Target, an SseB protein N-terminal domain-containing protein from Dorea: MSVDKSSVLKKLRESDAIYVLMSDCTRMPFVVCDPETYDDEVFIFFSEEDAMRGGQEFLKANNPLKIFNIEKKYLLPFYSSLFPIGVNCMVIGKGTEEEIAIQLGELVRRPEQKPGEEPIENPELQITAMYFMQKVRSQKELKLTDETKELQEELMAHYQRGRYITAISEDKKMPILNKDDGQVLMPIFTDVQEFLKFQNENRDMKYTMGVVEAARIPEAMGSEVTGVVVNPFGIDLQLNVSRPQK

Starting design, a 67-residue minibinder: MDEYEKFLEELYDKDGDYNPEVIALIDLKLEWAPDEKLTKEEALEKLKNDKEYAKDFIEFIKFILKF

Computed backbone of the complex, before any changes:
Amino acid sequence: MSVDKSSVLKKLRESDAIYVLMSDCTRMPFVVCDPETYDDEVFIFFSEEDAMRGGQEFLKANNPLKIFNIEKKYLLPFYSSLFPIGVNCMVIGKGTEEEIAIQLGELVRRPEQKPGEEPIENPELQITAMYFMQKVRSQKELKLTDETKELQEELMAHYQRGRYITAISEDKKMPILNKDDGQVLMPIFTDVQEFLKFQNENRDMKYTMGVVEAARIPEAMGSEVTGVVVNPFGIDLQLNVSRPQK
Amino acid sequence: MDEYEKFLEELYDKDGDYNPEVIALIDLKLEWAPDEKLTKEEALEKLKNDKEYAKDFIEFIKFILKF
């Protein structure tokens, strides 16, 4: 008959493993905006076989995917990690007779935050960047469409409203990243997890975390820097940042 | 040198303060994997003194760095 939501919630908490569709374009969960509810959705399965079958329609639609196994020990950490990337919905068993959509908030309750202790997170920028990268990195030849232009405008709007973590070296300098095209960019991070990935890849230097609003980034950039890289070991989004004219 | 011993050497910076990444990781662990009701201070103490807690913490780090 109908799928029992309480039973699915129990399985999501107690299964030995779940299987998640991961995007090769982002190296993060594959995301879809539901055309009817506008939920930002990830796809979860209780068997690898179901994940392979459920992923086929997306593969055929030119979305390069991998299946990621999350062990029982890491179920709650995985679900919790979905909040900072802007996911609100999980589609369980896509393409099966047991398919059901579960709101993330029905499964996981975030701790109350004390005023002034809210974490630095940029979920709207993250999810918009994930949609953008799934569109542009899946194409052999980049096509500029109205959709990709709208996503770029949304990215910039979210960027301009955000507060970001910055990495600060022991000698009070911010790192730079030299790009293949000769651009020099400053890394910034949407959240602590993204900073930790950067630190892990740069063990030669111990960084502390700073915080900067987007409006202050032009002042924080060194004279040779022309923009930022948001989450260089995540979505790796490059944005040009202009300085005010003298 | 085993993974636990290497981890203990990396808890502190050269000045004897906790490395900032350890502080950030504890905050994240307490939110995302609250296996026990620990204060931040209690969790930091357990990292030093409880090998099984430290092993669990190391595995948590490996998980969150995957994506």
């Amino acid at each position: 008959m109908s799928v029992d939501k309480s039973s699915v919630l129990k399985k999501l908490r107690e299964s030995d493993a779940i299987y998640v569709l991961m995007s090769d374009c982002t190296r993060m969960p594959f995301v879809v905006c539901d055309p009817e509810t506008y939920d930002d959705e990830v796809f979860i399965f209780f068997s690898e076989e179901d994940a392979m079958r459920g992923g086929q329609e997306f593969l055929k639609a030119n979305n390069p995917l991998k299946i990621f196994n999350i062990e029982k020990k890491y179920l709650l950490p995985f679900y919790s990690s979905l909040f900072p990337i802007g996911v609100n919905c999980m589609v369980i068993g896509k393409g099966t007779e047991e398919e059901i959509a579960i709101q993330l908030g029905e499964l996981v309750r975030r701790p109350e935050q004390k005023p002034g202790e809210e974490p630095i997170e940029n979920p709207e920028l993250q999810i918009t960047a994930m949609y953008f990268m799934q569109k542009v990195r899946s194409q052999k030849e980049l096509k500029l469409t109205d959709e990709t232009k709208e996503l770029q405008e949304e990215l910039m709007a979210h960027y301009q409203r955000g507060r970001y973590i910055t990495a600060i070296s022991e000698d009070k300098k911010m790192p730079i990243l030299n790009k293949d095209d000769g651009q020099v960019l400053m890394p910034i991070f949407t959240d602590v997890q993204e900073f930790l990935k950067f630190q892990n890849e740069n063990r030669d230097m111990k960084y502390t975390m700073g915080v900067v609003e987007a409006a202050r980034i032009p002042e924080a950039m060194g004279s040779e820097v022309t923009g930022v890289v948001v989450n260089p070991f995540g979505i790796d989004l490059q944005l040009n940042v202009s300085r005010p004219q003298k | 040198m085993d993974e636990y011993e290497k981890f203990l050497e990396e808890l502190y910076d050269k000045d004897g303060d906790y490395n900032p990444e350890v502080i950030a990781l504890i905050d994240l662990k307490l939110e995302w994997a609250p296996d026990e009701k620990l204060t931040k201070e209690e969790a930091l103490e357990k990292l030093k003194n409880d090998k099984e807690y430290a092993k669990d913490f190391i595995e948590f780090i490996k998980f969150i760095l995957k994506f």

The site is mostly helical. One part presents the target's hydrophobic I70, Y74, L76, P77 and F78, with K73, S80 and S81 nearby. Another runs from Q193 through L196 to N200, and loops supply R110, R203 and K206. The binder meets them mainly with helices 2 and 4. Residues numbered above 67 are the target's, and the rest are the binder's unless stated otherwise.

All structures here are computed, and every verdict on binding is a prediction drawn from them, not a measurement. Each mutant is compared with the working design, the best so far.

## Mutant 1: N19D + W32Y

N19, in a loop, only grazes K206. W32, on helix 2, lies against P77, S80, S81, P84 and Q193.

The mutant is a better predicted binder and becomes the working design. D19 forms a salt bridge with K206. Y32 gives up P84 but hydrogen-bonds to Q193 and, through a backbone contact, to S80. A24 also settles against L196, and L28 against Q193. Both swaps add polar pairing, so either may be responsible.

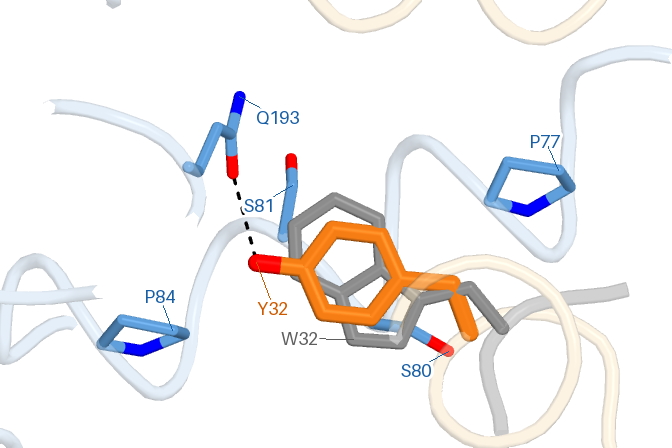
W32Y beside the target's P77, S80, S81, P84 and Q193, with the old side chain gray, the new one orange and target residues blue. The close-ups each come from a single predicted structure, whose polar contacts are dashed; the description keeps to bonds found in a majority of the models.

## Mutant 2: L25D + F67L

L25, on helix 2, rests on L196. The terminal F67 touches F68 and F78 and makes a backbone hydrogen bond with K197.

By the model, this pair is far less likely to bind, and it is dropped. No reliable bound arrangement emerges, so there are no contacts to interpret. A short carboxylate beside L196 could be costly, as could the smaller side chain at 67.

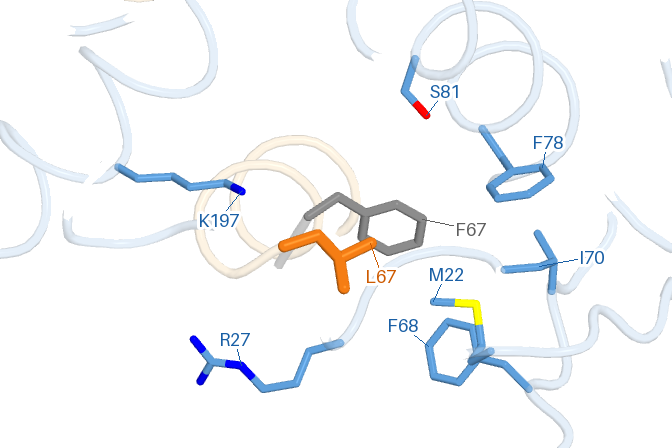
F67L with the target's M22, R27, F68, I70, F78, S81 and K197.

## Mutant 3: D19L + F63Y

D19 pairs with K206, while F63, on helix 4, sits among I70, Y74 and F78.

The result is a much poorer predicted binder, and the working design stands. L19 finds no lasting partner, Y63 loses F78, and E21 loses its salt bridge to R203. Removing a charge pair and bringing a hydroxyl into a hydrophobic patch could both hurt.

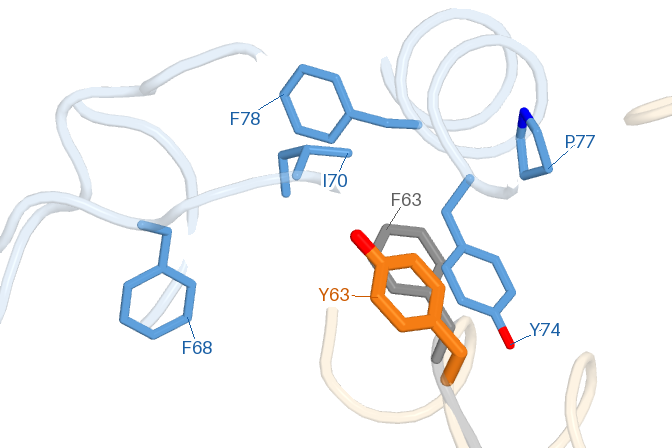
F63Y near the target's F68, I70, Y74, P77 and F78.

## Mutant 4: E21S + Y32F

E21, on helix 2, touches Q199 and forms salt bridges with R203 and K206. Y32 lies on P77, S80 and S81 and hydrogen-bonds to Q193.

Binding is far less likely, by the model, so neither swap is kept. S21, short and uncharged, merely brushes L196 and Q199. F32 keeps the packing but lacks the hydroxyl to bond with Q193. The lost salt bridges look like the larger cost.

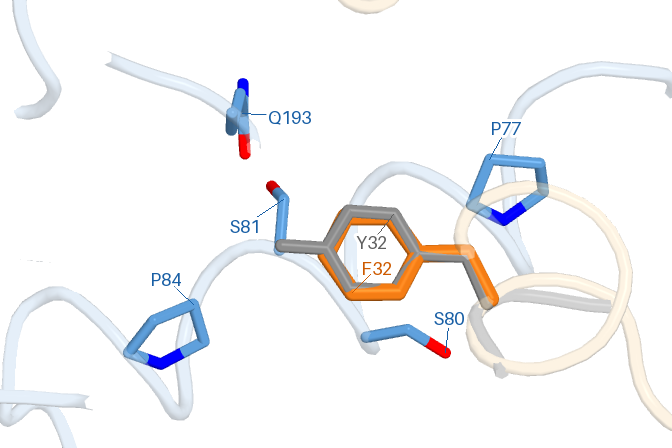
Y32F among the target's P77, S80, S81, P84 and Q193.

## Mutant 5: E31D + Y32F

E31, on helix 2, pairs with R110 but lies near the like-charged E121. Y32 again starts with its bond to Q193.

Predicted binding is about the same, and the working design stays. D31 preserves both the salt bridge and the nearness to E121, while F32 rests on S80, S81 and P84. Since Y32F is tolerated here, E21S probably caused the drop in mutant 4.

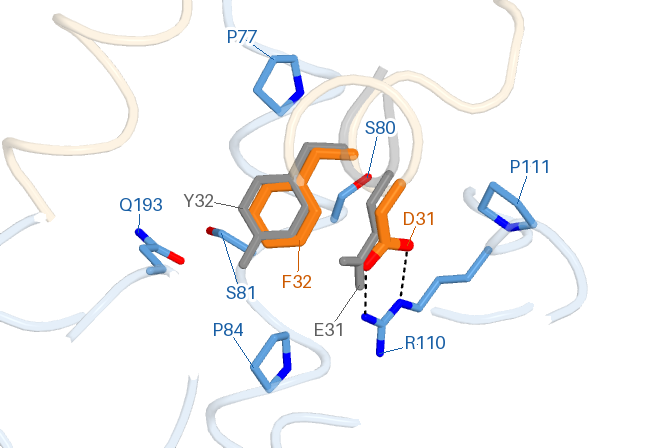
Y32F + E31D with the target's P77, S80, S81, P84, R110, P111 and Q193.

## Mutant 6: Y32I + E59H

Y32 covers the surface around S80, whereas E59, on helix 4, only skims K73 and Y74.

This is a far poorer predicted binder and is set aside. The model cannot place it on the target with confidence. Branched isoleucine may be a bad substitute for a flat ring, though losing the acid near K73 may also contribute.

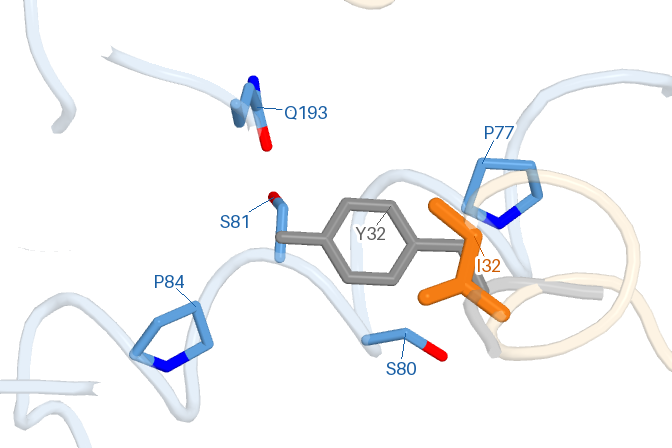
Y32I beside the target's P77, S80, S81, P84 and Q193.

## Mutant 7: D35E + F67M

D35, in a loop, touches L76. F67 lies against F68 and F78.

The model rates this mutant more likely to bind, and it becomes the working design. E35 has no stable contact with the target. M67 leaves F68 but keeps F78 and the backbone bond to K197, and F63 regains an earlier contact with P77. Flexible methionine may let helix 4 seat better, but the contacts do not clearly explain the gain.

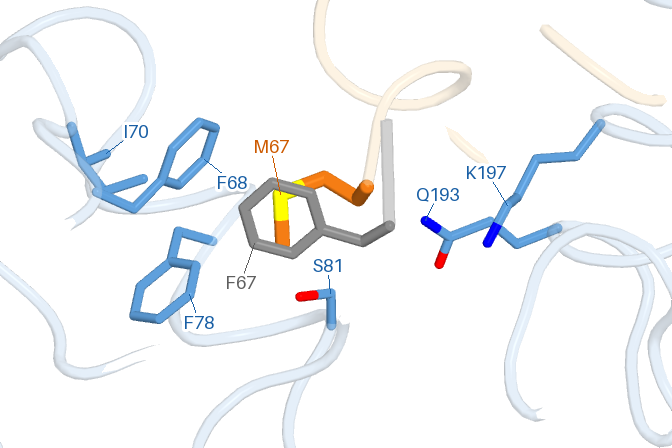
F67M with the target's F68, I70, F78, S81, Q193 and K197.

## Mutant 8: L25K + E31L

L25 leans on L196, and E31 sits between attraction to R110 and repulsion from E121.

The mutant is about as likely to bind, by the model, and is not adopted. K25 still touches L196, presumably through its hydrocarbon stem. L31 lies against R110, P111 and P119, so new packing and relief from repulsion may offset the lost salt bridge.

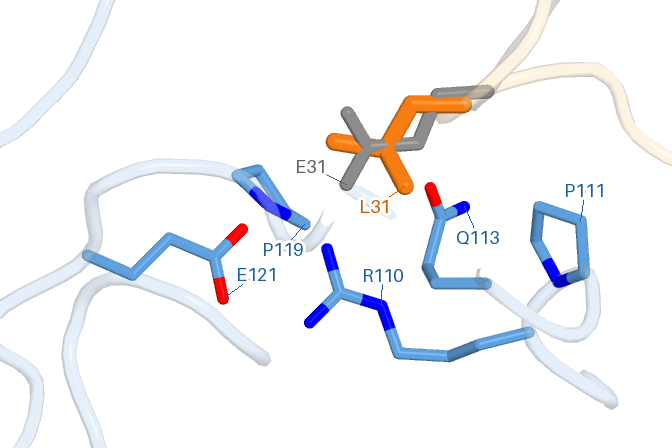
E31L near the target's R110, P111, Q113, P119 and E121.

## Mutant 9: A33Q + E59D

A33, in a loop, is barely within reach of L76 and P77. In the current working design, E59 forms a salt bridge with K73.

Little changes in predicted binding, so the working design remains. Q33 reaches L76 and P77, and D59 keeps the salt bridge while touching Y74. Either acid seems to serve, and the added packing brings no evident benefit.

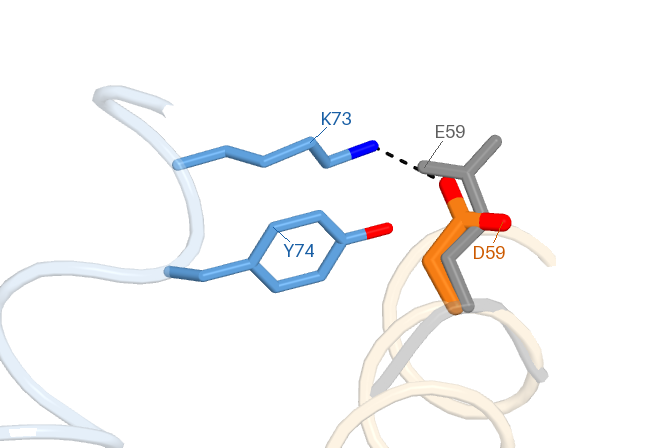
E59D beside the target's K73 and Y74.

## Mutant 10: E31L + E59D

Both glutamates have basic partners, R110 for E31 and K73 for E59.

The predicted binder is neither better nor poorer, and it is not kept. L31 rests on P111 and P119, and D59 still pairs with K73. The bridge to R110 again appears replaceable.

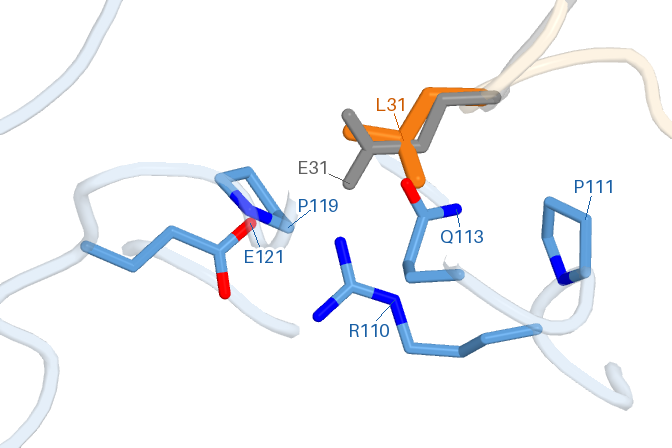
E31L with the target's R110, P111, Q113, P119 and E121.

## Mutant 11: E31V + E59V

The same glutamates, paired with R110 and K73, both become valine.

This mutant is less likely to bind, by the model, and is discarded. V31 hardly reaches S80, R110 or P111. V59 touches K73 and Y74 but cannot form a salt bridge. Both charge pairs go with little in return, and valine's low helix propensity may add to the cost.

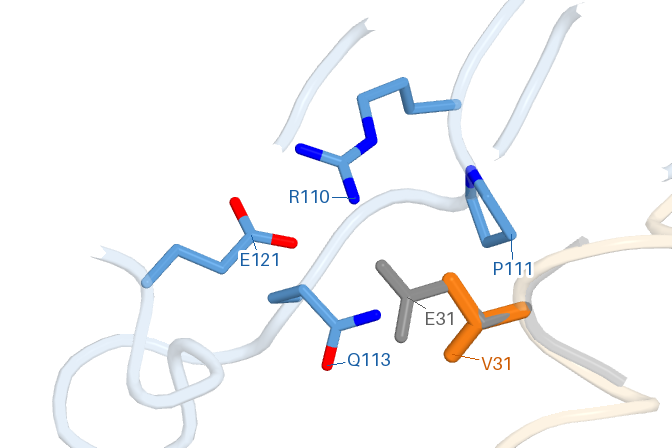
E31V near the target's R110, P111, Q113 and E121.

## Mutant 12: E31L + A33Q

E31 is paired with R110, and A33 grazes L76 and P77.

The model finds binding about equally likely, leaving the working design in place. L31 meets P111 and P119, and Q33 meets P77, while M67 loses F78. The changes in contact may simply balance.

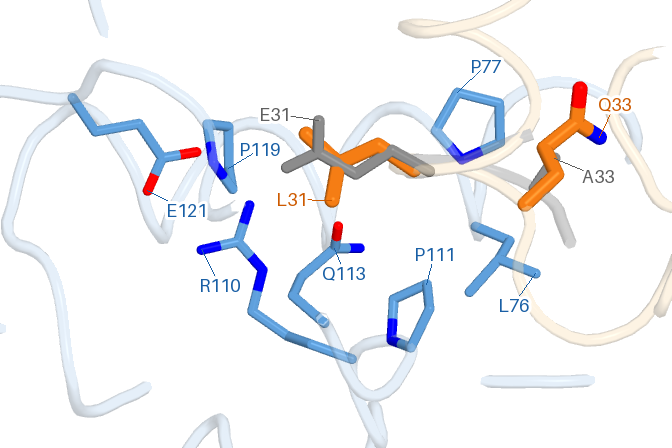
E31L + A33Q with the target's L76, P77, R110, P111, Q113, P119 and E121.

## Mutant 13: E31Y + M67H

E31 bridges to R110. M67 rests on F78, with its backbone bond to K197.

The outcome is a comparable predicted binder, and neither swap carries forward. Y31 hydrogen-bonds to R110 and spreads over P111, Q113 and P119. H67 trades F78 for F68 and retains the backbone bond. Both positions seem to accept a polar ring.

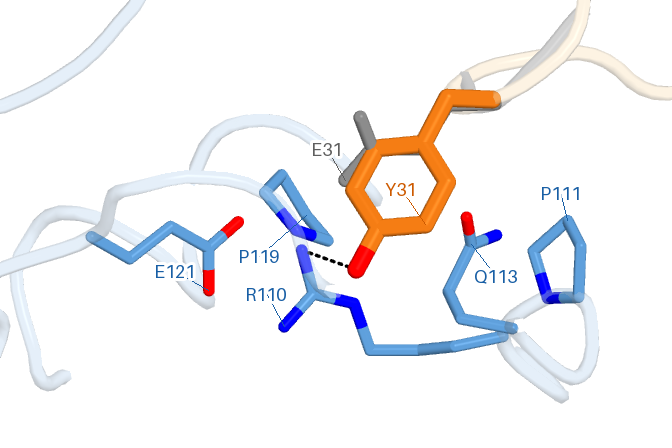
E31Y against the target's R110, P111, Q113, P119 and E121.

## Mutant 14: E21I + M67E

E21 pairs with R203, and M67 touches F78 and K197.

The mutant is much less likely to bind, by the model, and is dropped. I21 lies on L196 and Q199 but has no charge for R203. E67 loses F78 and K197 and only brushes the target's R27. The result echoes E21S, although an acid beside the aromatic patch may share the blame.

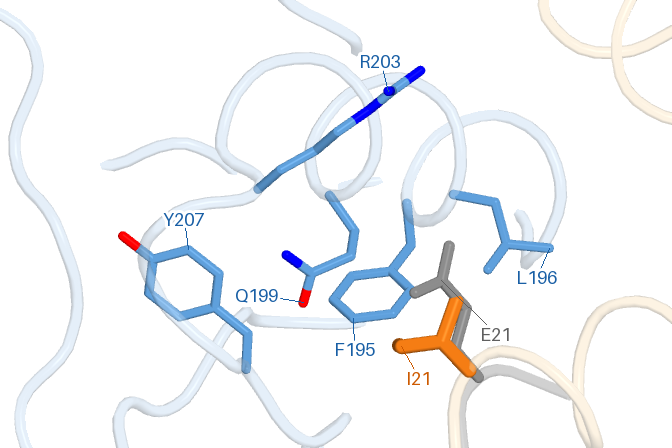
E21I with the target's F195, L196, Q199, R203 and Y207.

## Mutant 15: L25V + F63Y

L25 contacts L196, and F63 nestles among I70, Y74, P77 and F78.

A poorer predicted binder results, so the working design holds. V25 keeps L196, though A24 loses it, and Y63 retains only Y74. As in mutant 3, the hydroxyl appears to disturb the ring's fit, but F63Y is never tested alone.

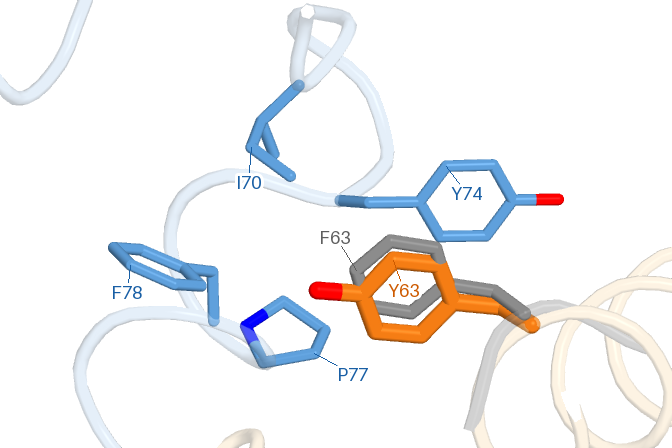
F63Y beside the target's I70, Y74, P77 and F78.

## The final design

The best design is mutant 7, which carries N19D + W32Y + D35E + F67M. It is a far better predicted binder than the start, with a confidently modeled interface.

Final sequence: MDEYEKFLEELYDKDGDYDPEVIALIDLKLEYAPEEKLTKEEALEKLKNDKEYAKDFIEFIKFILKM

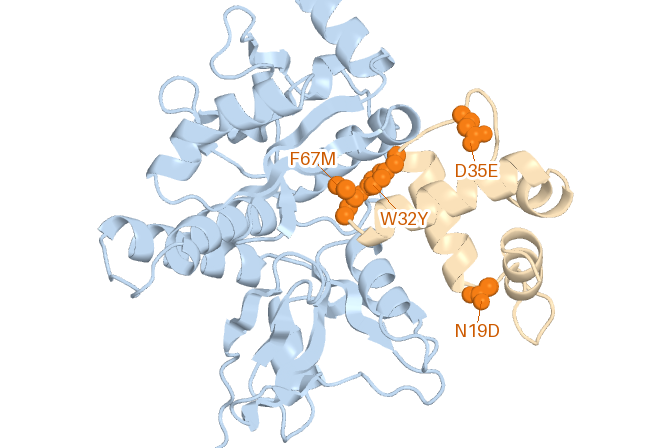
The final complex, with the target pale blue, the binder pale orange and side chains that differ from the start as orange spheres.

The predictions favor hydrophobic packing flanked by acids, though paired swaps make each assignment an inference. Phenylalanine at 63 suits the patch formed by I70, Y74, P77 and F78, supported by F60 and by methionine, or perhaps histidine, at 67. Position 32 favors an aromatic ring over S80 and S81. A24, L25, L28, I64 and L65 cover the helix bearing Q193 and L196. Acids at 19, 21 and 59 complement K206, R203 and K73.

Position 31 is permissive, accepting an acid or a side chain large enough to reach P111 and P119, and 33 tolerates glutamine. The model argues against removing the acids at 19, 21 or 59, tyrosine at 63, isoleucine at 32, and acids at 25 or 67.